# A nanobody against a Paenibacillus TniQ family protein

A phenylalanine, set beside a proline on a helical stretch, is the landmark of this site on a TniQ family protein from Paenibacillus. The binder is a nanobody, numbered sequentially along its chain. Nothing here has been assayed: the structures and all effects on binding are computed.

Target: MVMYGGMPLPYPDELLYSVITRYHLRMNNSSPKWTFRELFGTDYVIPTLDLPSHFDNLSPRSQIMCITSDQWIDEHTLYSYYAPFLPQSRSRQLKQMMRSNDGSGIHTLVGITASSMERNSELHFCPSCYEEDIQRFGEPYWHRVHQAVGVMVCPEHRIVLHRITHPVSDRHGLTVLPIARHLFQSHPLVLPIRERTHLLLH

Starting binder: QVQLQESGGGLVQAGGSLRLSCAASAAISSKYAVGWYRQAPGKERAAAAAAILDAGTFAADSVKGRFTISRDNAKNTVYLQMNSLKPEDTAVYYCAAIRLLRVSESYWGQGTQVTVSS

The two are predicted to dock like this:
Amino acid sequence: MVMYGGMPLPYPDELLYSVITRYHLRMNNSSPKWTFRELFGTDYVIPTLDLPSHFDNLSPRSQIMCITSDQWIDEHTLYSYYAPFLPQSRSRQLKQMMRSNDGSGIHTLVGITASSMERNSELHFCPSCYEEDIQRFGEPYWHRVHQAVGVMVCPEHRIVLHRITHPVSDRHGLTVLPIARHLFQSHPLVLPIRERTHLLLH
Amino acid sequence: QVQLQESGGGLVQAGGSLRLSCAASAAISSKYAVGWYRQAPGKERAAAAAAILDAGTFAADSVKGRFTISRDNAKNTVYLQMNSLKPEDTAVYYCAAIRLLRVSESYWGQGTQVTVSS
């Protein structure tokens, strides 16, 4: 909205990437590069989906006075997914790196704990959350919990998450979850089945 | 509020095995990862293994292949099977239900001591 000149308020559990995508579309910028320059003060910052950095630049530039860098990190990134699996000193270091202008070591710092889990390379959503979001907020968005490594079932609706087929995604492009369902196709994730891991107690 | 109670700790010789149990007072919702943390003397508490409901399990590199997490939903109980124990595994082991993406809403057991003698 032109009156505010800043980022839209994040929705519950909304990933920062999703907030930036919604902002980018509303500003009608010709390139994500201009949006990143507005939000980060430089155009060679490309925020990652999971653990972006530069939050001390982003927070004041967002013009959302009630959301601090720490709150952005805690509530709108996957920091709170990885932090419980890290030693406390390492989780503090991770947050400081995410606030800072140098995020180059972030994934190395996290990879020791999460090395046995594959990182998601695609965006996921819950079809029931999709419909609910439209009813509550007028548009769908990307939820953090749906992007968490190892989460394949929506914790709220207990249905298998979906991926969008043929997504347009690149390092400089932004992937939106379209409000019109006919503009995209999706498929449920294929769950791994533990074929011989009969629970010992069954 | 769900409560967690650990049992099964004790003294064991190196190379031995031990099974820890974590009994929950009620079923733990899918919004939580249930797991085992450990704190060795002079070290920070760190995750050893965790189970995410319907998604799979995680094990720290230091215990991978030796520790296995499993669950019995009928008894609301999570287990940690520890094999090929080493003196370095000596620690207080805690059961925890970690609220996915909202760590402050997590809850913990009181801990059980595991001591591995050489």

That landmark is the target's Phe85, initially covered by the binder's Ala47, Ala50 and Phe58. CDR3 lies against the target's Tyr81 and Pro84, while CDR1 reaches target Pro155 and Glu156. Each design is built from, and compared with, the best one so far, called the reference.

## 1. Methionine in place of Leu100

With methionine at this CDR3 position, the binder appears to match the reference in predicted binding. Leucine rests against target Tyr81, whereas methionine only grazes target Pro155 as the binder resettles. Losing the ring contact has no evident cost, but Leu100 stays.

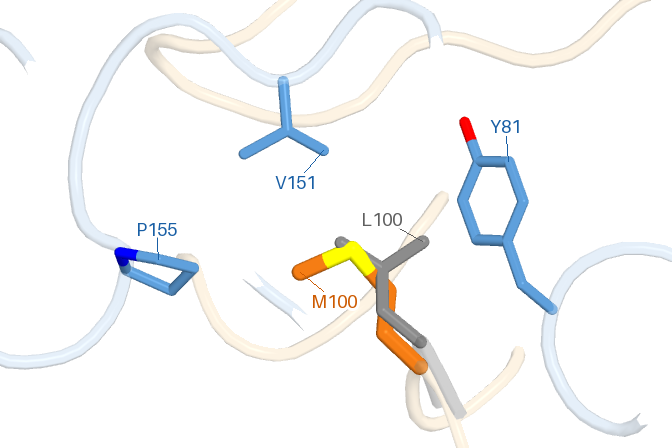
Methionine in place of Leu100 near Tyr81, Val151 and Pro155, with the old side chain gray, the new one orange and target residues blue. The close-ups each come from a single predicted structure, whose polar contacts are dashed; only those that persist from model to model count as bonds in the text.

## 2. Aspartate in place of Ser30

This CDR1 mutation enhances predicted binding. Serine hydrogen-bonds to the backbone of target Pro155; aspartate instead forms a salt bridge with target Arg158. The binder also moves, bringing its Ile52 against target Phe85. Reaching Arg158 plausibly helps, though charge need not be the reason. This design becomes the reference.

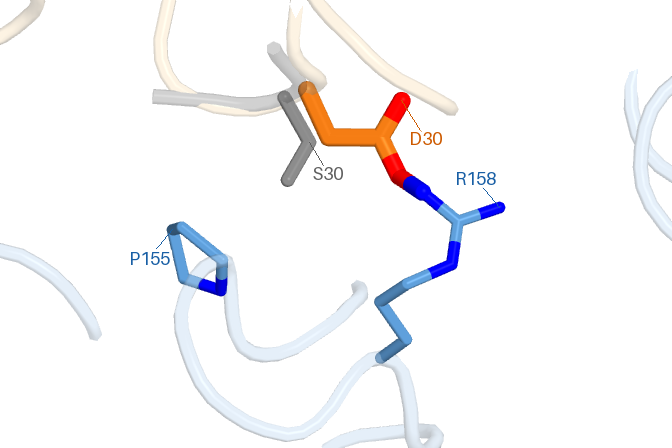
Aspartate in place of Ser30, with target Pro155 and Arg158.

## 3. Isoleucine in place of Thr57

Isoleucine here in CDR2 leaves the modelled hold on the target tighter. Threonine only brushes target Ser116 and Met117, while isoleucine settles against target Phe85. Trading a hydroxyl for hydrocarbon probably suits that aromatic surface, even though the repositioned binder gives up the contacts of its Ile52 with Phe85 and its Ala55 with target Gly150. Ile57 is carried forward.

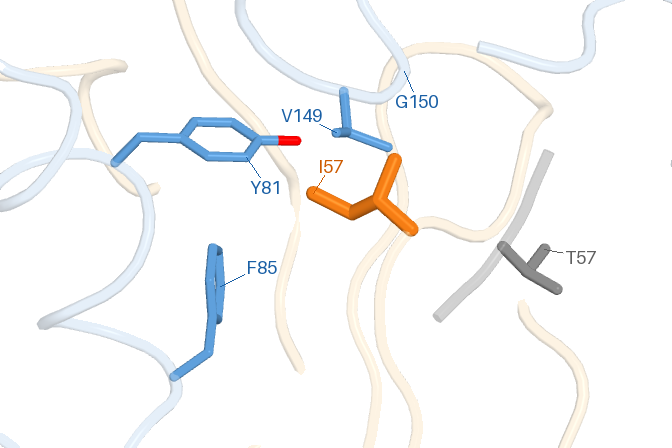
Isoleucine in place of Thr57, with target Tyr81, Phe85, Val149 and Gly150.

## 4. Arginine in place of Ala55, proline in place of Val103

With both mutations, the binder is predicted to rank above the reference. In CDR2, alanine scarcely reaches target Thr197; arginine lies along target Gly150 and Met152, hydrogen-bonds to the Gly150 backbone and pairs with target Glu195. In CDR3, proline keeps valine's contact with target Pro84 and adds target Ser80.

The binder shifts too, so its Asp30 bonds to target His198 and its Ile52 meets target Gly150 and Val151. This design alone cannot apportion the credit, and both mutations enter the reference.

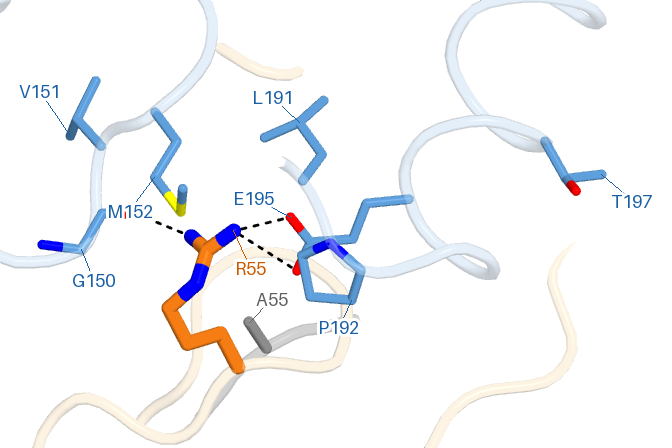
Arginine in place of Ala55, with target Gly150, Met152, Glu195 and Thr197.

## 5. Arginines in place of Phe58 and Ile98

Judged against the reference, this variant's predicted hold is far looser. Phe58 in CDR2 had covered target Phe85, and Ile98 in CDR3 target Pro84. No reliable arrangement of the complex emerges, so the new contacts are unknown. Burying charge against this nonpolar patch is a likely problem, but either arginine could be responsible. Neither is kept.

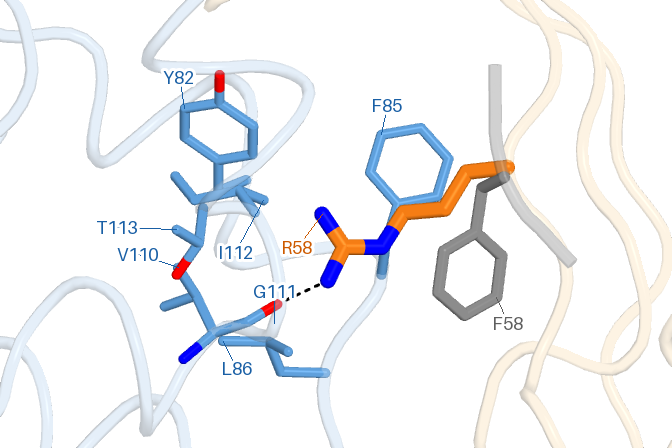
Arginine in place of Phe58, with target Tyr82, Phe85, Leu86 and Ile112.

## 6. Histidine in place of Asp30

This mutation is classed as neutral for predicted affinity. Aspartate's salt bridge to target Arg158 and hydrogen bond to target His198 give way to a histidine leaning against Arg158. The ion pair therefore seems replaceable by simple packing. Asp30 remains.

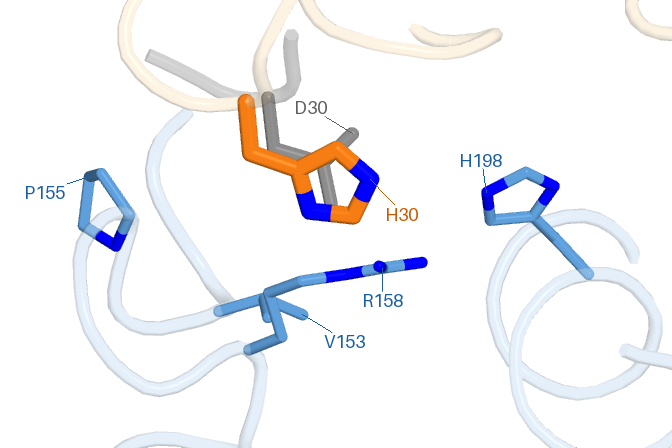
Histidine in place of Asp30, with target Val153, Pro155, Arg158 and His198.

## 7. Arginine in place of Lys31

With arginine here in CDR1, the binder is expected to bind about as well as the reference. Both residues touch target Pro155 and form a salt bridge with target Glu156. Arginine also lies more closely along Glu156, to no apparent benefit, and lysine is retained.

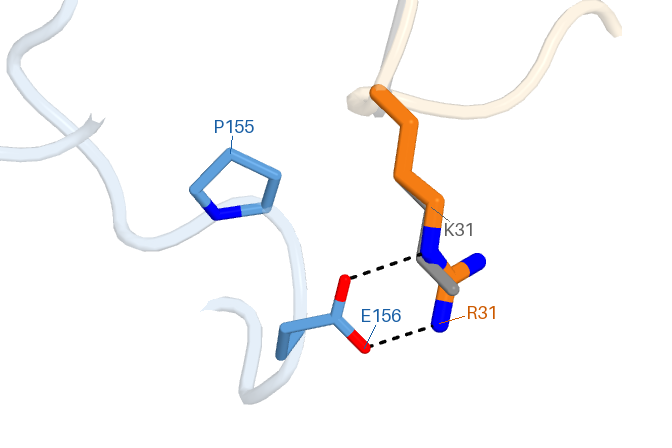
Arginine in place of Lys31, with target Pro155 and Glu156.

## 8. Glycine in place of Leu53

Removing this CDR2 side chain has no net effect on computed binding. Leucine rests against target Glu195 and His198; glycine merely skims target Gly150 and Val151. The binder readjusts and its Ile52 finds target Tyr81 and Phe85, which may compensate. The reference keeps Leu53.

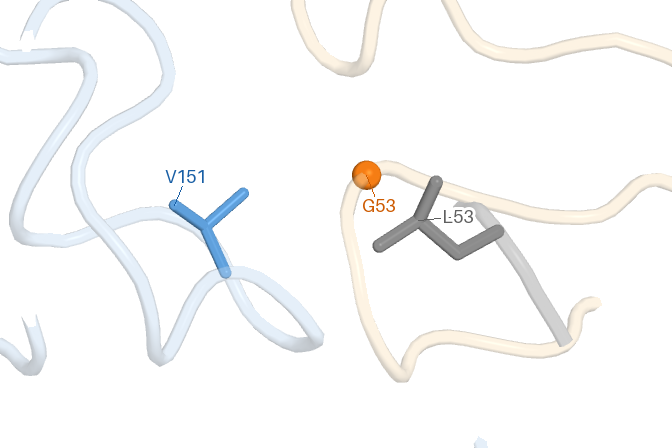
Glycine in place of Leu53 near target Val151, with the old binder laid onto the new pose.

## 9. Phenylalanine in place of Asp30

Phenylalanine leaves the predicted hold as it was. Aspartate's polar bonds disappear, and the ring spreads across target Val153, Arg158, His198 and Leu199. Broader nonpolar contact apparently substitutes for them without surpassing them, so the reference is unchanged.

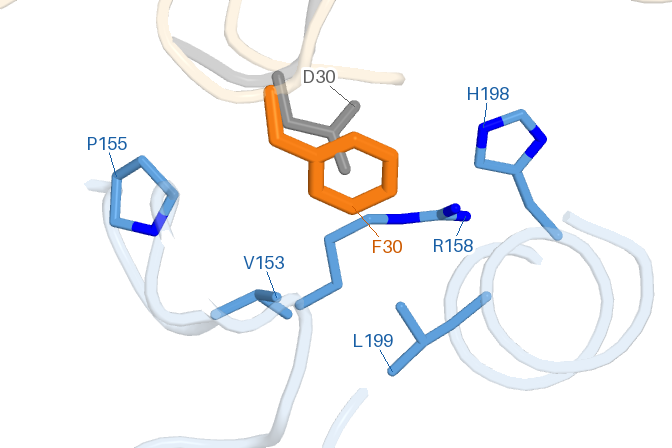
Phenylalanine in place of Asp30, with target Val153, Arg158, His198 and Leu199.

## 10. Glutamate in place of Asp54

With this CDR2 mutation, the binder likely ranks alongside the reference in modelled binding. Either acid forms a salt bridge with target Arg194, and glutamate adds some packing against it. The flexible arginine can presumably accommodate both lengths. Asp54 stays.

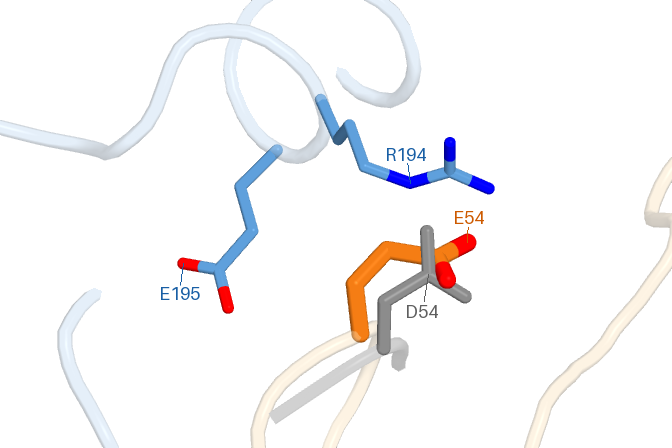
Glutamate in place of Asp54, with target Arg194 and Glu195.

## 11. Proline in place of Leu101

Against the reference, this CDR3 variant has a looser predicted hold. Leucine nestles among target Leu78, Tyr81, Arg144 and Val145, its backbone hydrogen-bonded to Arg144. Proline picks up target Ser80 but loses Leu78, Val145 and that bond. The binder moves, and its Lys31 parts from target Glu156. The short, rigid ring probably fits this pocket poorly, and the mutation is dropped.

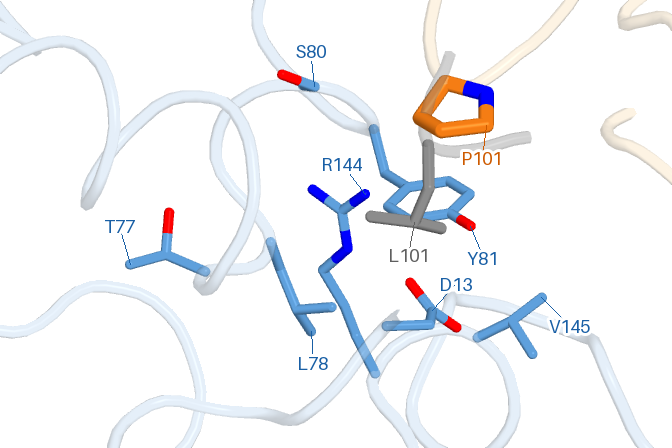
Proline in place of Leu101, with target Leu78, Ser80, Tyr81, Arg144 and Val145.

## 12. Phenylalanine in place of Leu101

This mutation is predicted to reduce affinity. The ring keeps leucine's neighbors and adds target Ser80 and Ala148, yet the backbone bond to target Arg144 is lost and the binder is displaced. Proline loses the same bond, suggesting that the pocket rewards a shape that seats the backbone more than it rewards bulk. Leu101 is retained.

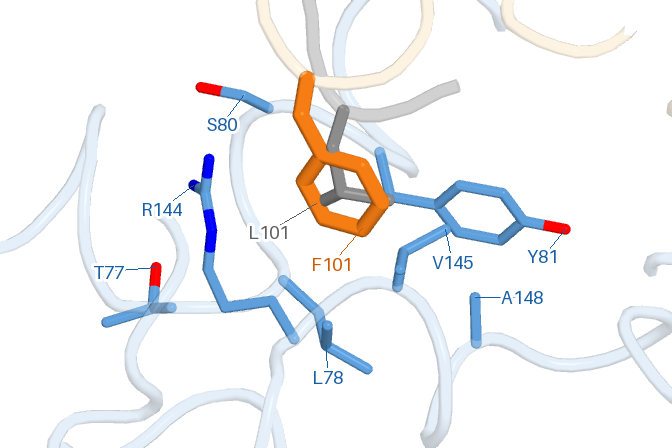
Phenylalanine in place of Leu101, with target Leu78, Tyr81, Arg144, Val145 and Ala148.

## 13. Threonine in place of Ile57

With the original threonine restored, the binder appears to underperform the reference in predicted binding. Isoleucine by now touches target Tyr81, Phe85 and Met117. Threonine leaves them all, ending up just within reach of target His198 and Leu199 in an altered pose. This agrees with design 3 in favoring a hydrophobic residue, and Ile57 stays.

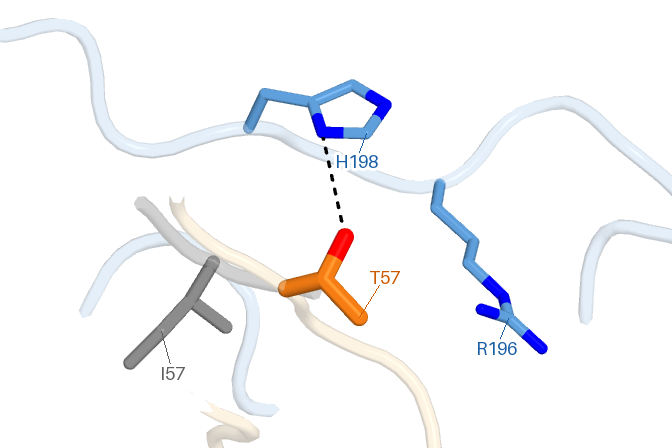
Threonine in place of Ile57 near target Arg196 and His198, with the old binder laid onto the new pose.

## 14. Glutamate in place of Asp30

Lengthening this acid brings no net change in computed binding. Glutamate keeps the salt bridge to target Arg158 and lies against its side chain, but lacks the bond to target His198. Every replacement for the original serine reaches Arg158, which may be what matters. Aspartate is kept.

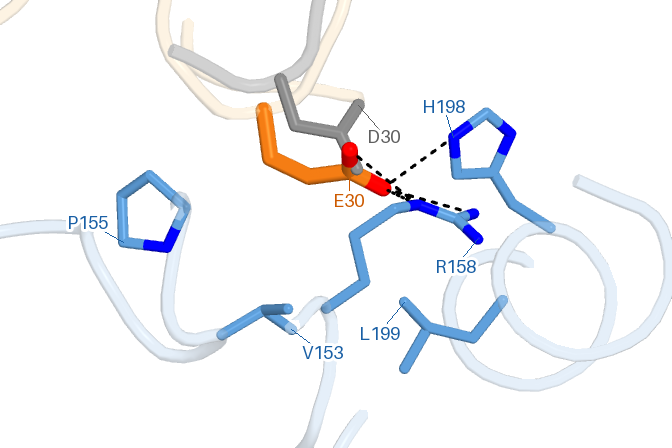
Glutamate in place of Asp30, with target Pro155, Arg158 and His198.

## 15. Isoleucine in place of Arg55

Isoleucine leaves the modelled hold much the same. Arginine's links to target Gly150, Met152 and Glu195 are exchanged for a contact with target Pro192, and the binder's Leu53 slips off target Glu195 and His198. The contacts do not explain why so much is lost so cheaply. Arg55 remains.

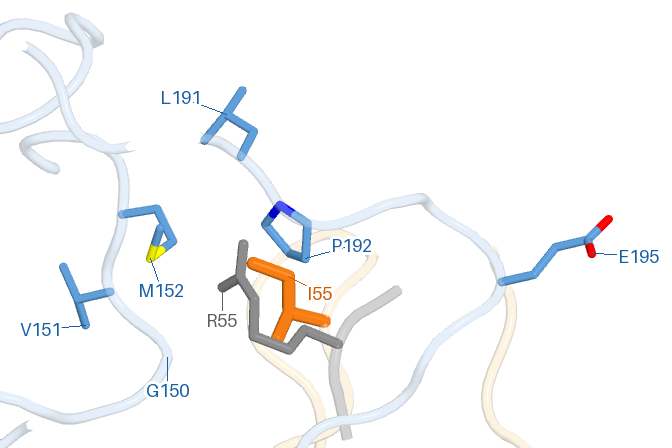
Isoleucine in place of Arg55, with target Gly150, Met152, Pro192 and Glu195.

## 16. Alanine in place of Arg55

With alanine restored, the binder is again predicted to rank alongside the reference. Alanine makes no lasting contact with the target, so arginine's hydrogen bond and salt bridge look dispensable. Since Pro103 is still present, the gain in design 4 probably owes more to the proline, perhaps through stiffening CDR3 against the target helix. The reference stands.

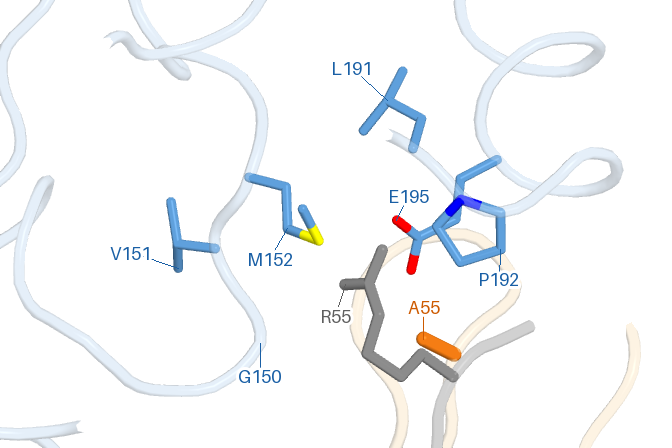
Alanine in place of Arg55, with target Gly150, Met152 and Glu195.

## 17. Tyrosine in place of Ile52, glutamine in place of Ala59

Judged against the reference, this CDR2 variant's predicted hold is neither firmer nor looser. Tyrosine keeps isoleucine's contact with target Val151 but not Gly150. Alanine had grazed target Ser116, whereas glutamine meets target Leu199 as the binder reorients toward the target's C-terminus. Gains and losses may cancel, and neither mutation is adopted.

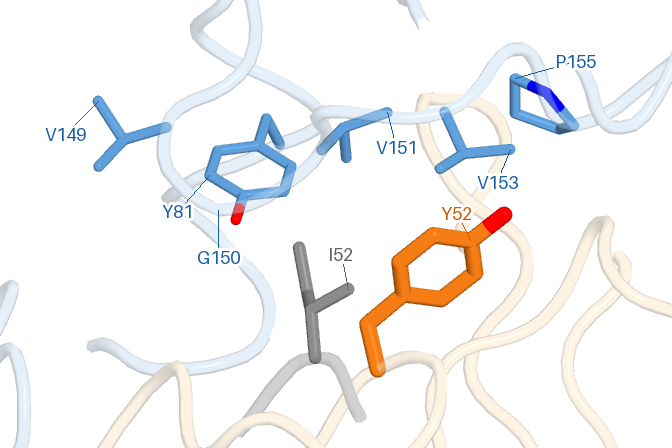
Tyrosine in place of Ile52, with target Tyr81, Gly150, Val151 and Val153.

## 18. Leucine in place of Ala50

This CDR2 mutation comes out neutral for predicted affinity. Both side chains touch target Phe85. With leucine the binder adjusts, its Ile52 moving from target Gly150 to Phe85. The extra bulk seems to be accommodated without reward, so Ala50 stays.

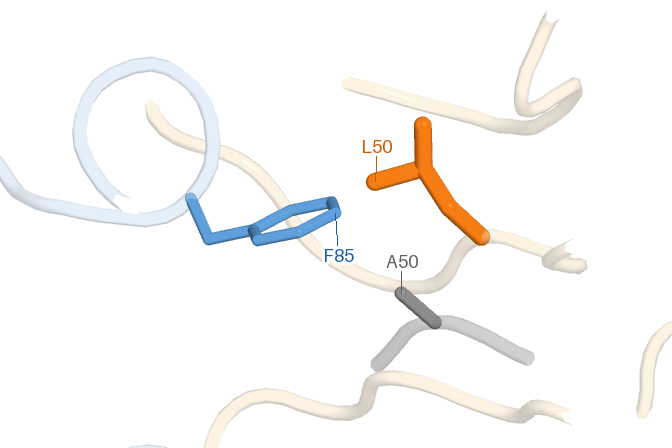
Leucine in place of Ala50, with target Phe85.

## What this target asks of a binder

The best design overall is design 4, carrying Asp30, Arg55, Ile57 and Pro103. It is predicted to bind far better than the starting nanobody, with a confidently modelled interface.

Final binder: QVQLQESGGGLVQAGGSLRLSCAASAAISDKYAVGWYRQAPGKERAAAAAAILDRGIFAADSVKGRFTISRDNAKNTVYLQMNSLKPEDTAVYYCAAIRLLRPSESYWGQGTQVTVSS

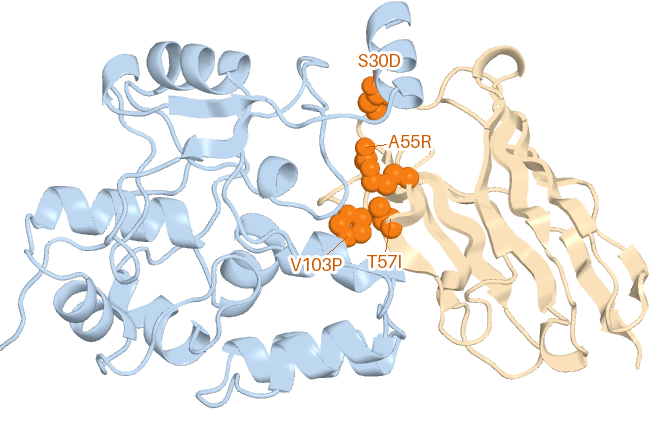
The final complex, with the target pale blue, the binder pale orange and side chains that differ from the start as orange spheres.

The predictions favor a nonpolar cover over the target's Tyr81, Pro84 and Phe85. On the binder, that means isoleucine rather than threonine at 57, with Phe58 and Ile98 retained and probably proline at 103. Binder position 101 favors leucine, which fits between the target's Leu78 and Val145 while its backbone bonds to target Arg144.

The rim is more forgiving. Binder position 30 seems to need a side chain that reaches target Arg158, whether acidic or aromatic. Either basic residue serves at 31 opposite target Glu156, and either acid at 54 opposite target Arg194. Binder positions 50, 53, 55 and 100 tolerate the changes tried.

The models argue against arginines at 58 and 98 together, and against proline or phenylalanine at 101. They also warn against trusting a longer list of contacts, since a residue can touch more of this target with no gain in predicted binding.